Engineer: The site on this target, a MoaD/ThiS family protein from Methanomicrobiaceae, features an aspartate in the middle of a strongly acidic loop. The binder is an antibody Fv, with residues numbered sequentially along each chain.

Target: MVSIEITVFARFKETFGGLRKLEISEDKCRDFSVKDALLKLCSETEGGYEVLFDSDEEILDSVLLMHNKKRISAGDADDIIIQDGDGIVLYPPVSGG

Starting design: VH: EVQLVESGGVLVKPGGSLKLSCAASGFTFSEYMMSWVRQTPEKRLEWVATINTKGTKTYYTDDVKGRFTVSRDNARNNLFLQMSHLRSEDTGIYYCSRIDVKTRTLFWGRGTTLTVSS VL: DIQMTQSPTSLSVSVGETVTITCRISENIAGQLAWYQQKEGKSPQLLVYAASKLADGVPSRFSGSGSGTQYSLKINSLQSEDFGNYYCQHFHKGQITFGGGTKVEIK

In silico complex, binder last:
Amino acid sequence: MVSIEITVFARFKETFGGLRKLEISEDKCRDFSVKDALLKLCSETEGGYEVLFDSDEEILDSVLLMHNKKRISAGDADDIIIQDGDGIVLYPPVSGG
Amino acid sequence: EVQLVESGGVLVKPGGSLKLSCAASGFTFSEYMMSWVRQTPEKRLEWVATINTKGTKTYYTDDVKGRFTVSRDNARNNLFLQMSHLRSEDTGIYYCSRIDVKTRTLFWGRGTTLTVSS
Amino acid sequence: DIQMTQSPTSLSVSVGETVTITCRISENIAGQLAWYQQKEGKSPQLLVYAASKLADGVPSRFSGSGSGTQYSLKINSLQSEDFGNYYCQHFHKGQITFGGGTKVEIK
């Protein structure tokens, strides 16, 4: 069982709440990326997909990401493999209103 | 009503070429990823190709790479599959399908039958 | 590559029986699995998505379950209109994978 926490700020709280804990079966999960974690969060949350992803499964520009307190780009999210106890933070751009 | 109508399937000799078409209606075509899936005479389903909403990214199953090209015309709501170097193993019913990336599911067309035989 | 193994390959059953079809996947797909029914001469139709959610209009005698690498489709009190082929399916990063199919025949 891989367990991670996703902390959600600002307008994203209306869809996801503030803190989400995701649990992933240990079976074959060593290649589970940050992007995969966000897709799983969306599958468990009504209306979540449209908040984070476009119609081509790309993370929207309106989503800023941190992984273990380090800012990451949307383009890198699929290259970063999660581990047990990892933290992800979702927040909107400060200037995006 | 959502509709996907494939056409162009015929009898073709091995080594031949053919272009399949799919006409889409009842939804905003340009907002969906699309795919081709074929069904063999043995009733197995085999994914063939996927194309993103803008037509800028394409994905193919290994055994059709270099032989098949998927494309789309968003202005006319059409999906295409250009096939060349056809083999008997390409025989089947070719379905146009719409991908719902939220639910990770397919909406299927009616299919068009391709037979590759001497 | 993701491999999906469906069992059994075929069933011959009577109306009213309960049927279970299993799909085993070579990787953890985190519940991102769909089930389709295909009747003779027709296109596949969605039954279940996200492992356990029934598509609109699907009778409640159908149910999906499972997690990780193993999933099941259950048909309670099978009806004569339920015969046909059943397929599991997974979509990931532009690629689609199907199980080998299960033929359900009514005696």

How do they meet?

Analyst: That aspartate is Asp56, in the loop from Asp54 to Glu58, which faces the heavy chain. The light chain reaches the target's stretch from Ser25 to Phe32, a helix bearing Leu39, and Asp78. All structures and outcomes here are a model's predictions, plausible but never checked by measurement.

Engineer: The first trial is light-chain Q32F, in CDR-L1, where the glutamine only grazes target Leu39. What happens?

Analyst: Predicted affinity is higher, and this design becomes the parent, the one that new mutations are made on and compared with. The ring lies against target Leu39, Lys40 and Ser43, probably covering nonpolar parts of the helix that suit a polar amide poorly.

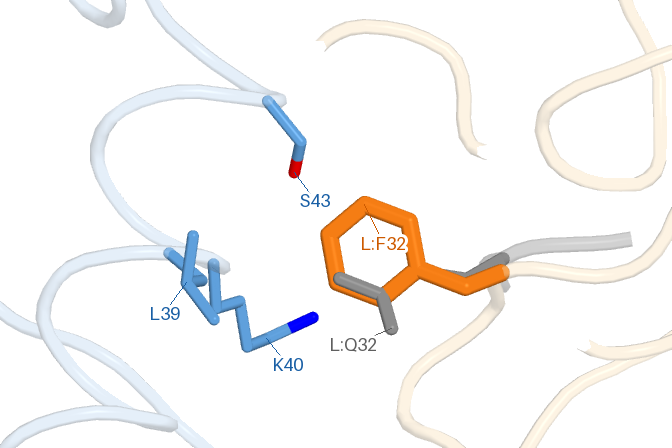
Light-chain Q32F beside target Leu39, Lys40 and Ser43, with the old side chain gray, the new one orange and the target's residues blue. These views use one predicted model apiece and draw its polar contacts as dashes; the text goes by what most predictions agree on, which may be fewer bonds.

Engineer: What about light-chain A30P with F32M? The alanine rests on the target's own Phe32, and the binder's ring on that helix.

Analyst: Predicted affinity hardly moves, so the parent stays. Proline touches target Phe32 and Lys40, methionine keeps only Ser43, and light-chain Lys93 gains a salt bridge to target Asp36. Either the gains and losses cancel or both mutations matter little.

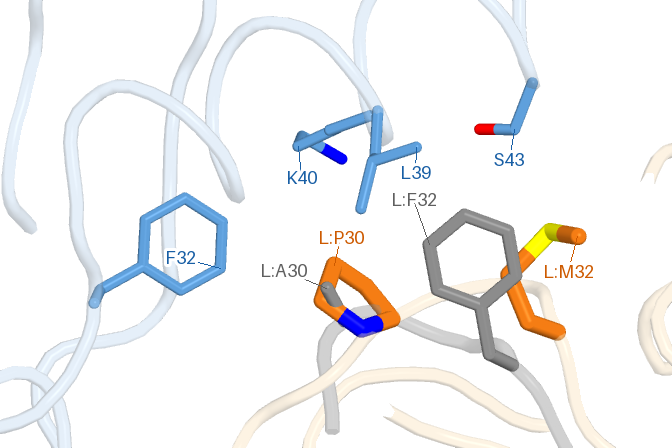
Light-chain A30P and F32M with target Phe32, Leu39, Lys40 and Ser43.

Engineer: Next come light-chain N28R and K53T. The asparagine hydrogen-bonds to the backbone of target Ser25, and the CDR-L2 lysine brushes target Ser43.

Analyst: Predicted affinity is much lower. Arginine leans on Ser25 without the hydrogen bond, threonine finds no lasting contact, and light-chain Phe32 loses target Leu39. The missing bond is a plausible cause, but either mutation could be responsible.

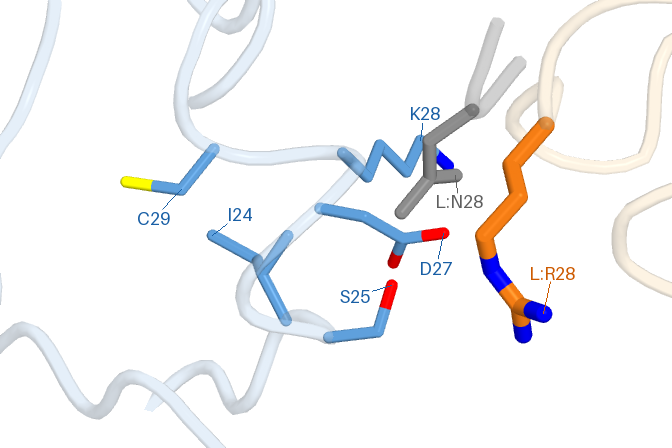
Light-chain N28R beside the target's Ile24, Ser25 and Asp27 to Cys29.

Engineer: And light-chain H92Y, in CDR-L3, where histidine just reaches target Asp36?

Analyst: It leaves predicted affinity about level, and is not kept. Tyrosine hydrogen-bonds to Asp36 and touches target Arg30, but light-chain Lys93 loses its close packing with target Asp78, which may offset that.

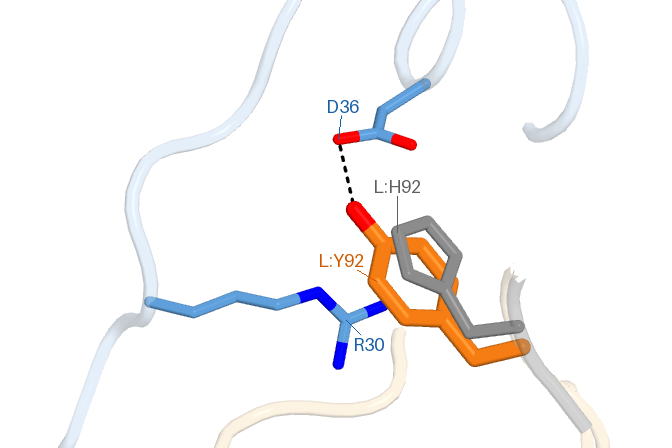
Light-chain H92Y with target Arg30 and Asp36.

Engineer: That lysine lies against target Asp78 and forms a salt bridge with it. How does light-chain K93F fare?

Analyst: Predicted affinity is far lower. The model cannot place this complex reliably, so its contacts are uncertain. Presumably an uncharged ring is a poor partner for an aspartate.

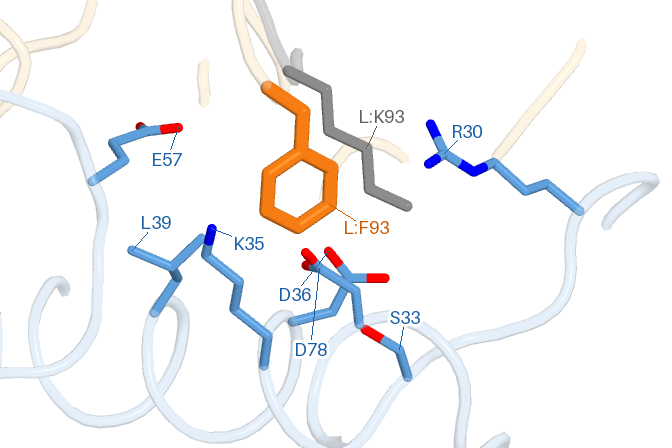
Light-chain K93F with target residues including Lys35, Asp36, Glu57 and Asp78.

Engineer: Take light-chain N28Q with F32W, replacing the asparagine bonded to target Ser25 and the ring on target Leu39, Lys40 and Ser43.

Analyst: The pair has lower predicted affinity. Glutamine touches target Ile24 instead of bonding to Ser25, and tryptophan retains only Ser43, though light-chain Ala30 picks up Lys40. Both replacements may be too large, but their effects cannot be separated.

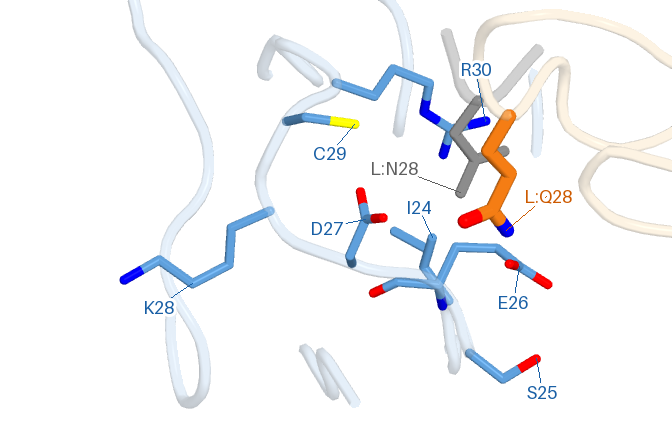
Light-chain N28Q beside the target stretch from Ile24 to Arg30.

Engineer: What of light-chain N28D and K93D, at the residues paired with target Ser25 and Asp78?

Analyst: Predicted affinity comes out lower. Light-chain Asp28 only skims target Ile24, Ser25 and Lys28, and it lacks asparagine's hydrogen-bond donor. Light-chain Asp93 puts a negative charge near target Asp78, probably turning attraction into repulsion. Both could contribute.

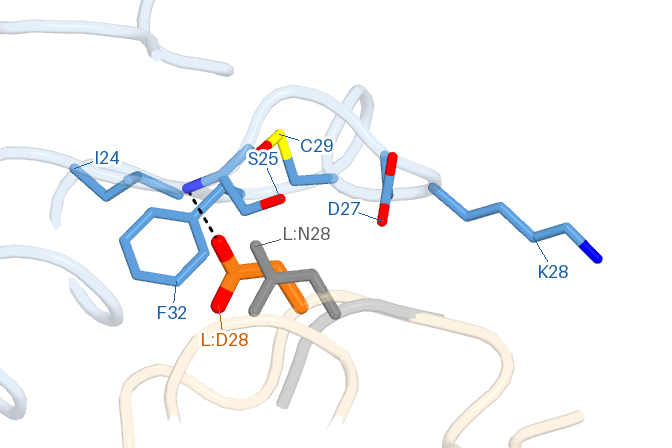
Light-chain N28D with target Ile24, Ser25, Asp27 and Lys28.

Engineer: Now light-chain F32Y with H92R. The phenylalanine covers the target helix, and the histidine has slight contact with target Asp36.

Analyst: Here predicted affinity is lower. Tyrosine hydrogen-bonds to the backbone of target Leu39 and touches Ser43 but not Lys40, while arginine forms salt bridges with target Asp36 and Asp78. Light-chain Asn28 loses its bond to target Ser25. The new polar contacts may not repay that loss and the cost of shedding water.

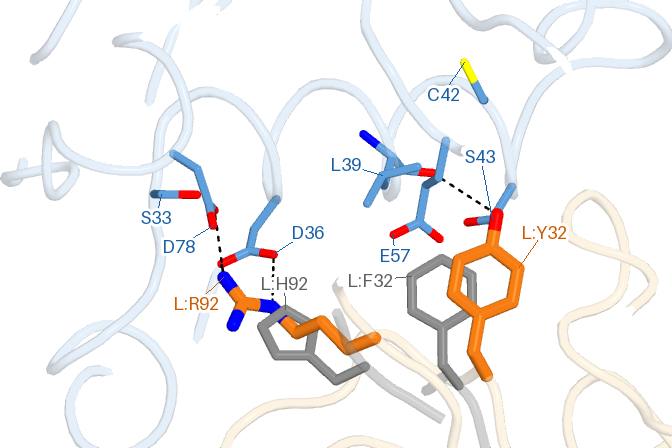
Light-chain F32Y and H92R with target Asp36, Leu39, Ser43 and Asp78.

Engineer: How about heavy-chain T53R with V101I? The CDR-H2 threonine sits against target Ser55 and Asp56, hydrogen-bonding to Asp56 through both backbone and side chain. The CDR-H3 valine touches target Tyr49 and Ser55.

Analyst: Predicted affinity is sharply lower. Arginine trades the hydroxyl's bond for salt bridges to target Asp54 and Asp56, and isoleucine adds target Glu57. But heavy-chain Glu31 loses its backbone bond to Ser55, and light-chain Asn28 and Ala30 lose their holds on target Ser25 and Phe32. The added bulk may unsettle the wider interface.

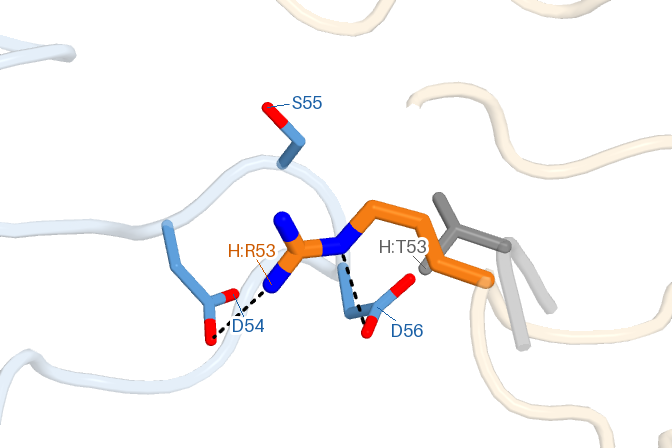
Heavy-chain T53R with target Asp54, Ser55 and Asp56.

Engineer: Then heavy-chain T53I with R104K. The threonine bonds to target Asp56, and the CDR-H3 arginine forms a salt bridge with target Glu57.

Analyst: The result is lower predicted affinity. Lysine preserves the salt bridge, but isoleucine has no hydroxyl to offer Asp56, which makes it the likelier cause. Heavy-chain Asn52 gains a bond to Asp56, while heavy-chain Glu31 loses its bond to target Ser55.

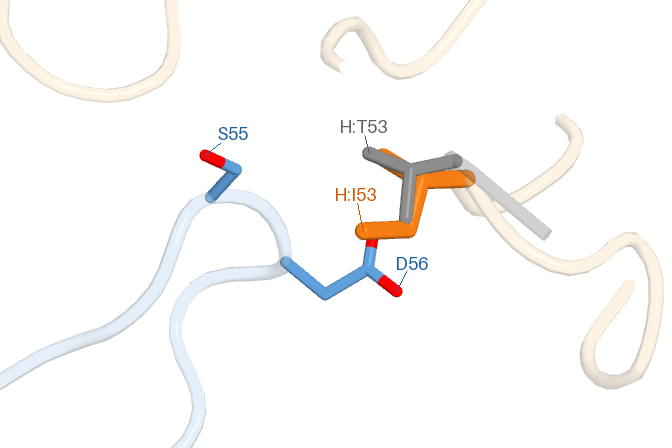
Heavy-chain T53I with target Ser55 and Asp56.

Engineer: What does heavy-chain R104K do alone, at the salt bridge to target Glu57?

Analyst: Predicted affinity is essentially unchanged, and the parent stands. Lysine makes the same bridge, so arginine's particular shape seems unnecessary.

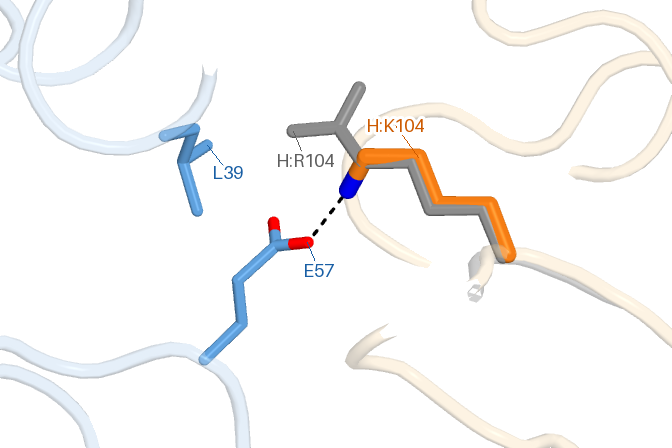
Heavy-chain R104K with target Leu39 and Glu57.

Engineer: And light-chain F32M alone, replacing the ring on target Leu39, Lys40 and Ser43?

Analyst: There is little difference in predicted affinity, and phenylalanine stays. Methionine touches only Ser43, so the earlier gain over glutamine may owe more to nonpolar character than to the ring's wider reach.

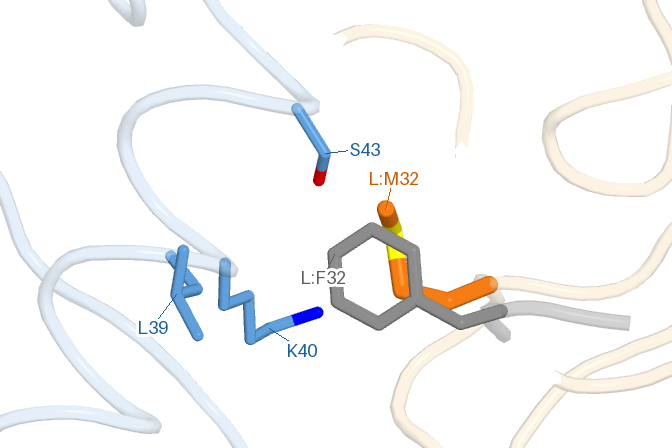
Light-chain F32M with target Leu39, Lys40 and Ser43.

Engineer: Consider heavy-chain T53I by itself, where threonine touches target Ser55 and bonds to Asp56.

Analyst: Predicted affinity is much lower. Isoleucine keeps the backbone bond and contact with Asp56, but the side-chain bond and the Ser55 contact go. A nonpolar group probably leaves the carboxylate short of a partner. Why the penalty is milder alongside R104K is unclear.

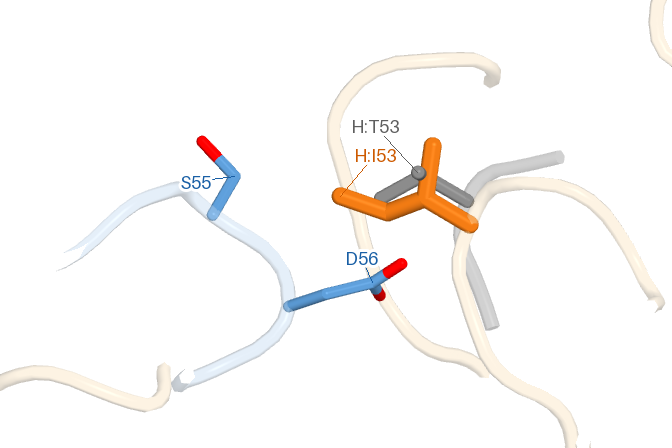
Heavy-chain T53I, made alone, with target Ser55 and Asp56.

Engineer: What about heavy-chain T53S with V101P? These change the threonine on target Ser55 and Asp56 and the valine on target Tyr49 and Ser55.

Analyst: Together they give lower predicted affinity. Serine keeps the hydrogen bonds to Asp56 but not the packing, and proline loses Tyr49. The binder shifts, gaining light-chain contacts but breaking the salt bridge from heavy-chain Lys102 to target Glu50 and light-chain Asn28's bond to target Ser25. Threonine's methyl may matter, though proline could equally be the cause.

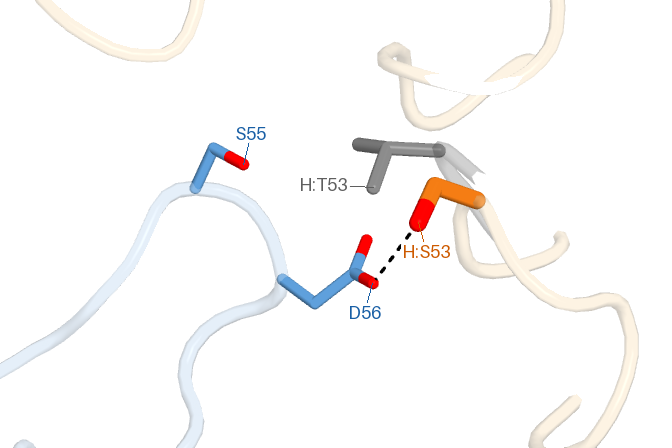
Heavy-chain T53S with target Ser55 and Asp56.

Engineer: Next are heavy-chain L106I, in CDR-H3, and light-chain G94K, in CDR-L3. Neither original residue has a consistent target contact.

Analyst: Predicted affinity is higher, and both mutations enter the parent. Isoleucine stays clear of the target, while lysine bonds to the backbone of target Asp56 and forms a salt bridge with Glu58, which heavy-chain Lys57 gives up. Despite nearby target Lys35, this reach into the acidic loop is the likelier source of the gain, although neither mutation is tested alone.

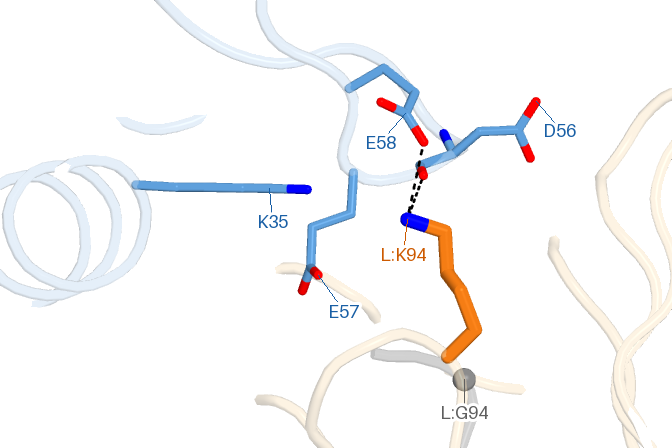
Light-chain G94K with target Lys35, Asp56, Glu57 and Glu58.

Engineer: In this parent, light-chain His92 hydrogen-bonds to target Asp36. What does H92Y do now?

Analyst: This time predicted affinity is lower. Tyrosine also bonds to Asp36 and rests against it, so the contacts do not explain the drop. With histidine already bonded, the larger ring may have little to add.

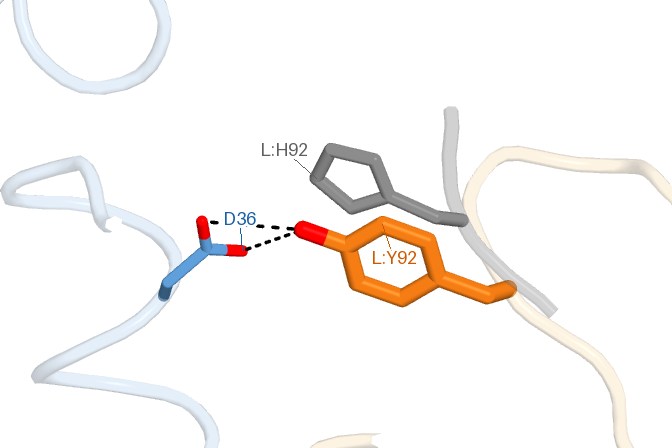
Light-chain H92Y with target Asp36.

Engineer: And heavy-chain V101P with light-chain K94R? The valine touches target Tyr49 and Ser55, and the lysine engages target Asp56 and Glu58.

Analyst: Against the parent, predicted affinity is lower. Arginine keeps lysine's contacts and adds a bridge to target Glu57, while proline holds only Tyr49. Both designs with this proline lose ground, perhaps because it constrains CDR-H3, but it never appears alone.

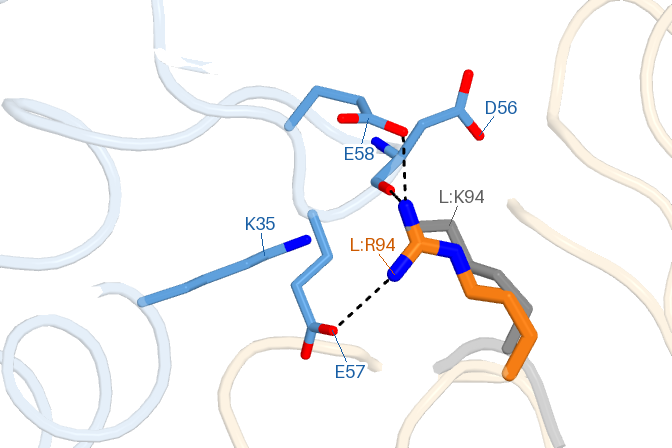
Light-chain K94R with target Lys35, Asp56, Glu57 and Glu58.

Engineer: What happens with heavy-chain R104Q and light-chain I29V? The arginine forms its salt bridge with target Glu57, and the CDR-L1 isoleucine has no stable target contact.

Analyst: Predicted affinity is higher, and both are kept. Glutamine hydrogen-bonds to Glu57, and valine stays off the target. Light-chain Asn28 adds bonds to target Ser25 and the Asp27 backbone, and light-chain Ala30's backbone bonds to target Lys40, though heavy-chain Val101 loses target Ser55. The smaller valine may let CDR-L1 settle closer, but the credit cannot be divided.

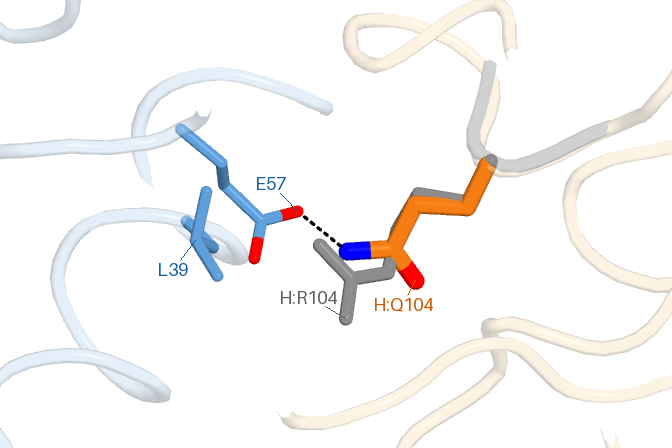
Heavy-chain R104Q with target Leu39 and Glu57.

Engineer: Which design is best overall?

Analyst: That one, carrying light-chain I29V, Q32F and G94K with heavy-chain R104Q and L106I. Its predicted affinity is far higher than the starting design's, and its interface is modelled with confidence.

Final design: VH: EVQLVESGGVLVKPGGSLKLSCAASGFTFSEYMMSWVRQTPEKRLEWVATINTKGTKTYYTDDVKGRFTVSRDNARNNLFLQMSHLRSEDTGIYYCSRIDVKTQTIFWGRGTTLTVSS VL: DIQMTQSPTSLSVSVGETVTITCRISENVAGFLAWYQQKEGKSPQLLVYAASKLADGVPSRFSGSGSGTQYSLKINSLQSEDFGNYYCQHFHKKQITFGGGTKVEIK

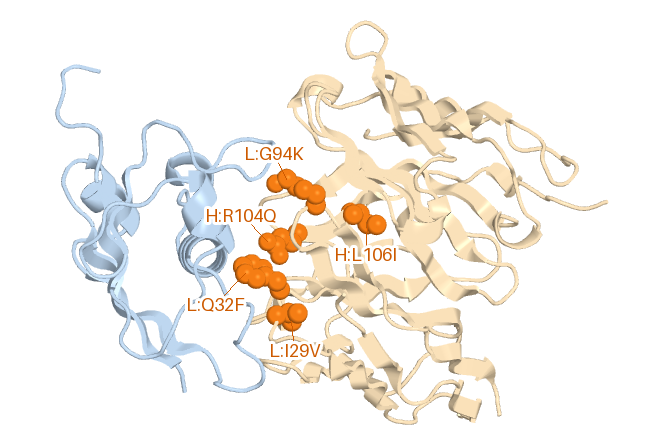
The whole final complex, with the target pale blue, the binder pale orange and side chains that differ from the start as orange spheres.

Engineer: So what does this target want from a binder?

Analyst: At the acidic loop, the predictions favor heavy-chain Thr53, whose small hydroxyl-bearing side chain fits target Asp56, and light-chain Lys94 reaching target Glu58. Target Glu57 accepts a neutral hydrogen bond from heavy-chain position 104 as well as a positive charge. Heavy-chain Val101 and Lys102 cover target Tyr49, with the lysine also pairing with Glu50.

Elsewhere on the light chain, they favor phenylalanine or methionine at position 32 against the target helix, asparagine at 28 for the backbone around target Ser25, and histidine at 92 for target Asp36. Lysine is preferred at 93, although its bridge to target Asp78 is absent from the final model.

They argue against isoleucine at heavy-chain 53 and phenylalanine at light-chain 93. Less certainly, since these come only in pairs, they disfavor replacing light-chain Asn28, aspartate at light-chain 93 and proline at heavy-chain 101. Acidic as the site is, extra arginine salt bridges are not enough: every design that introduces an arginine has lower predicted affinity than its parent.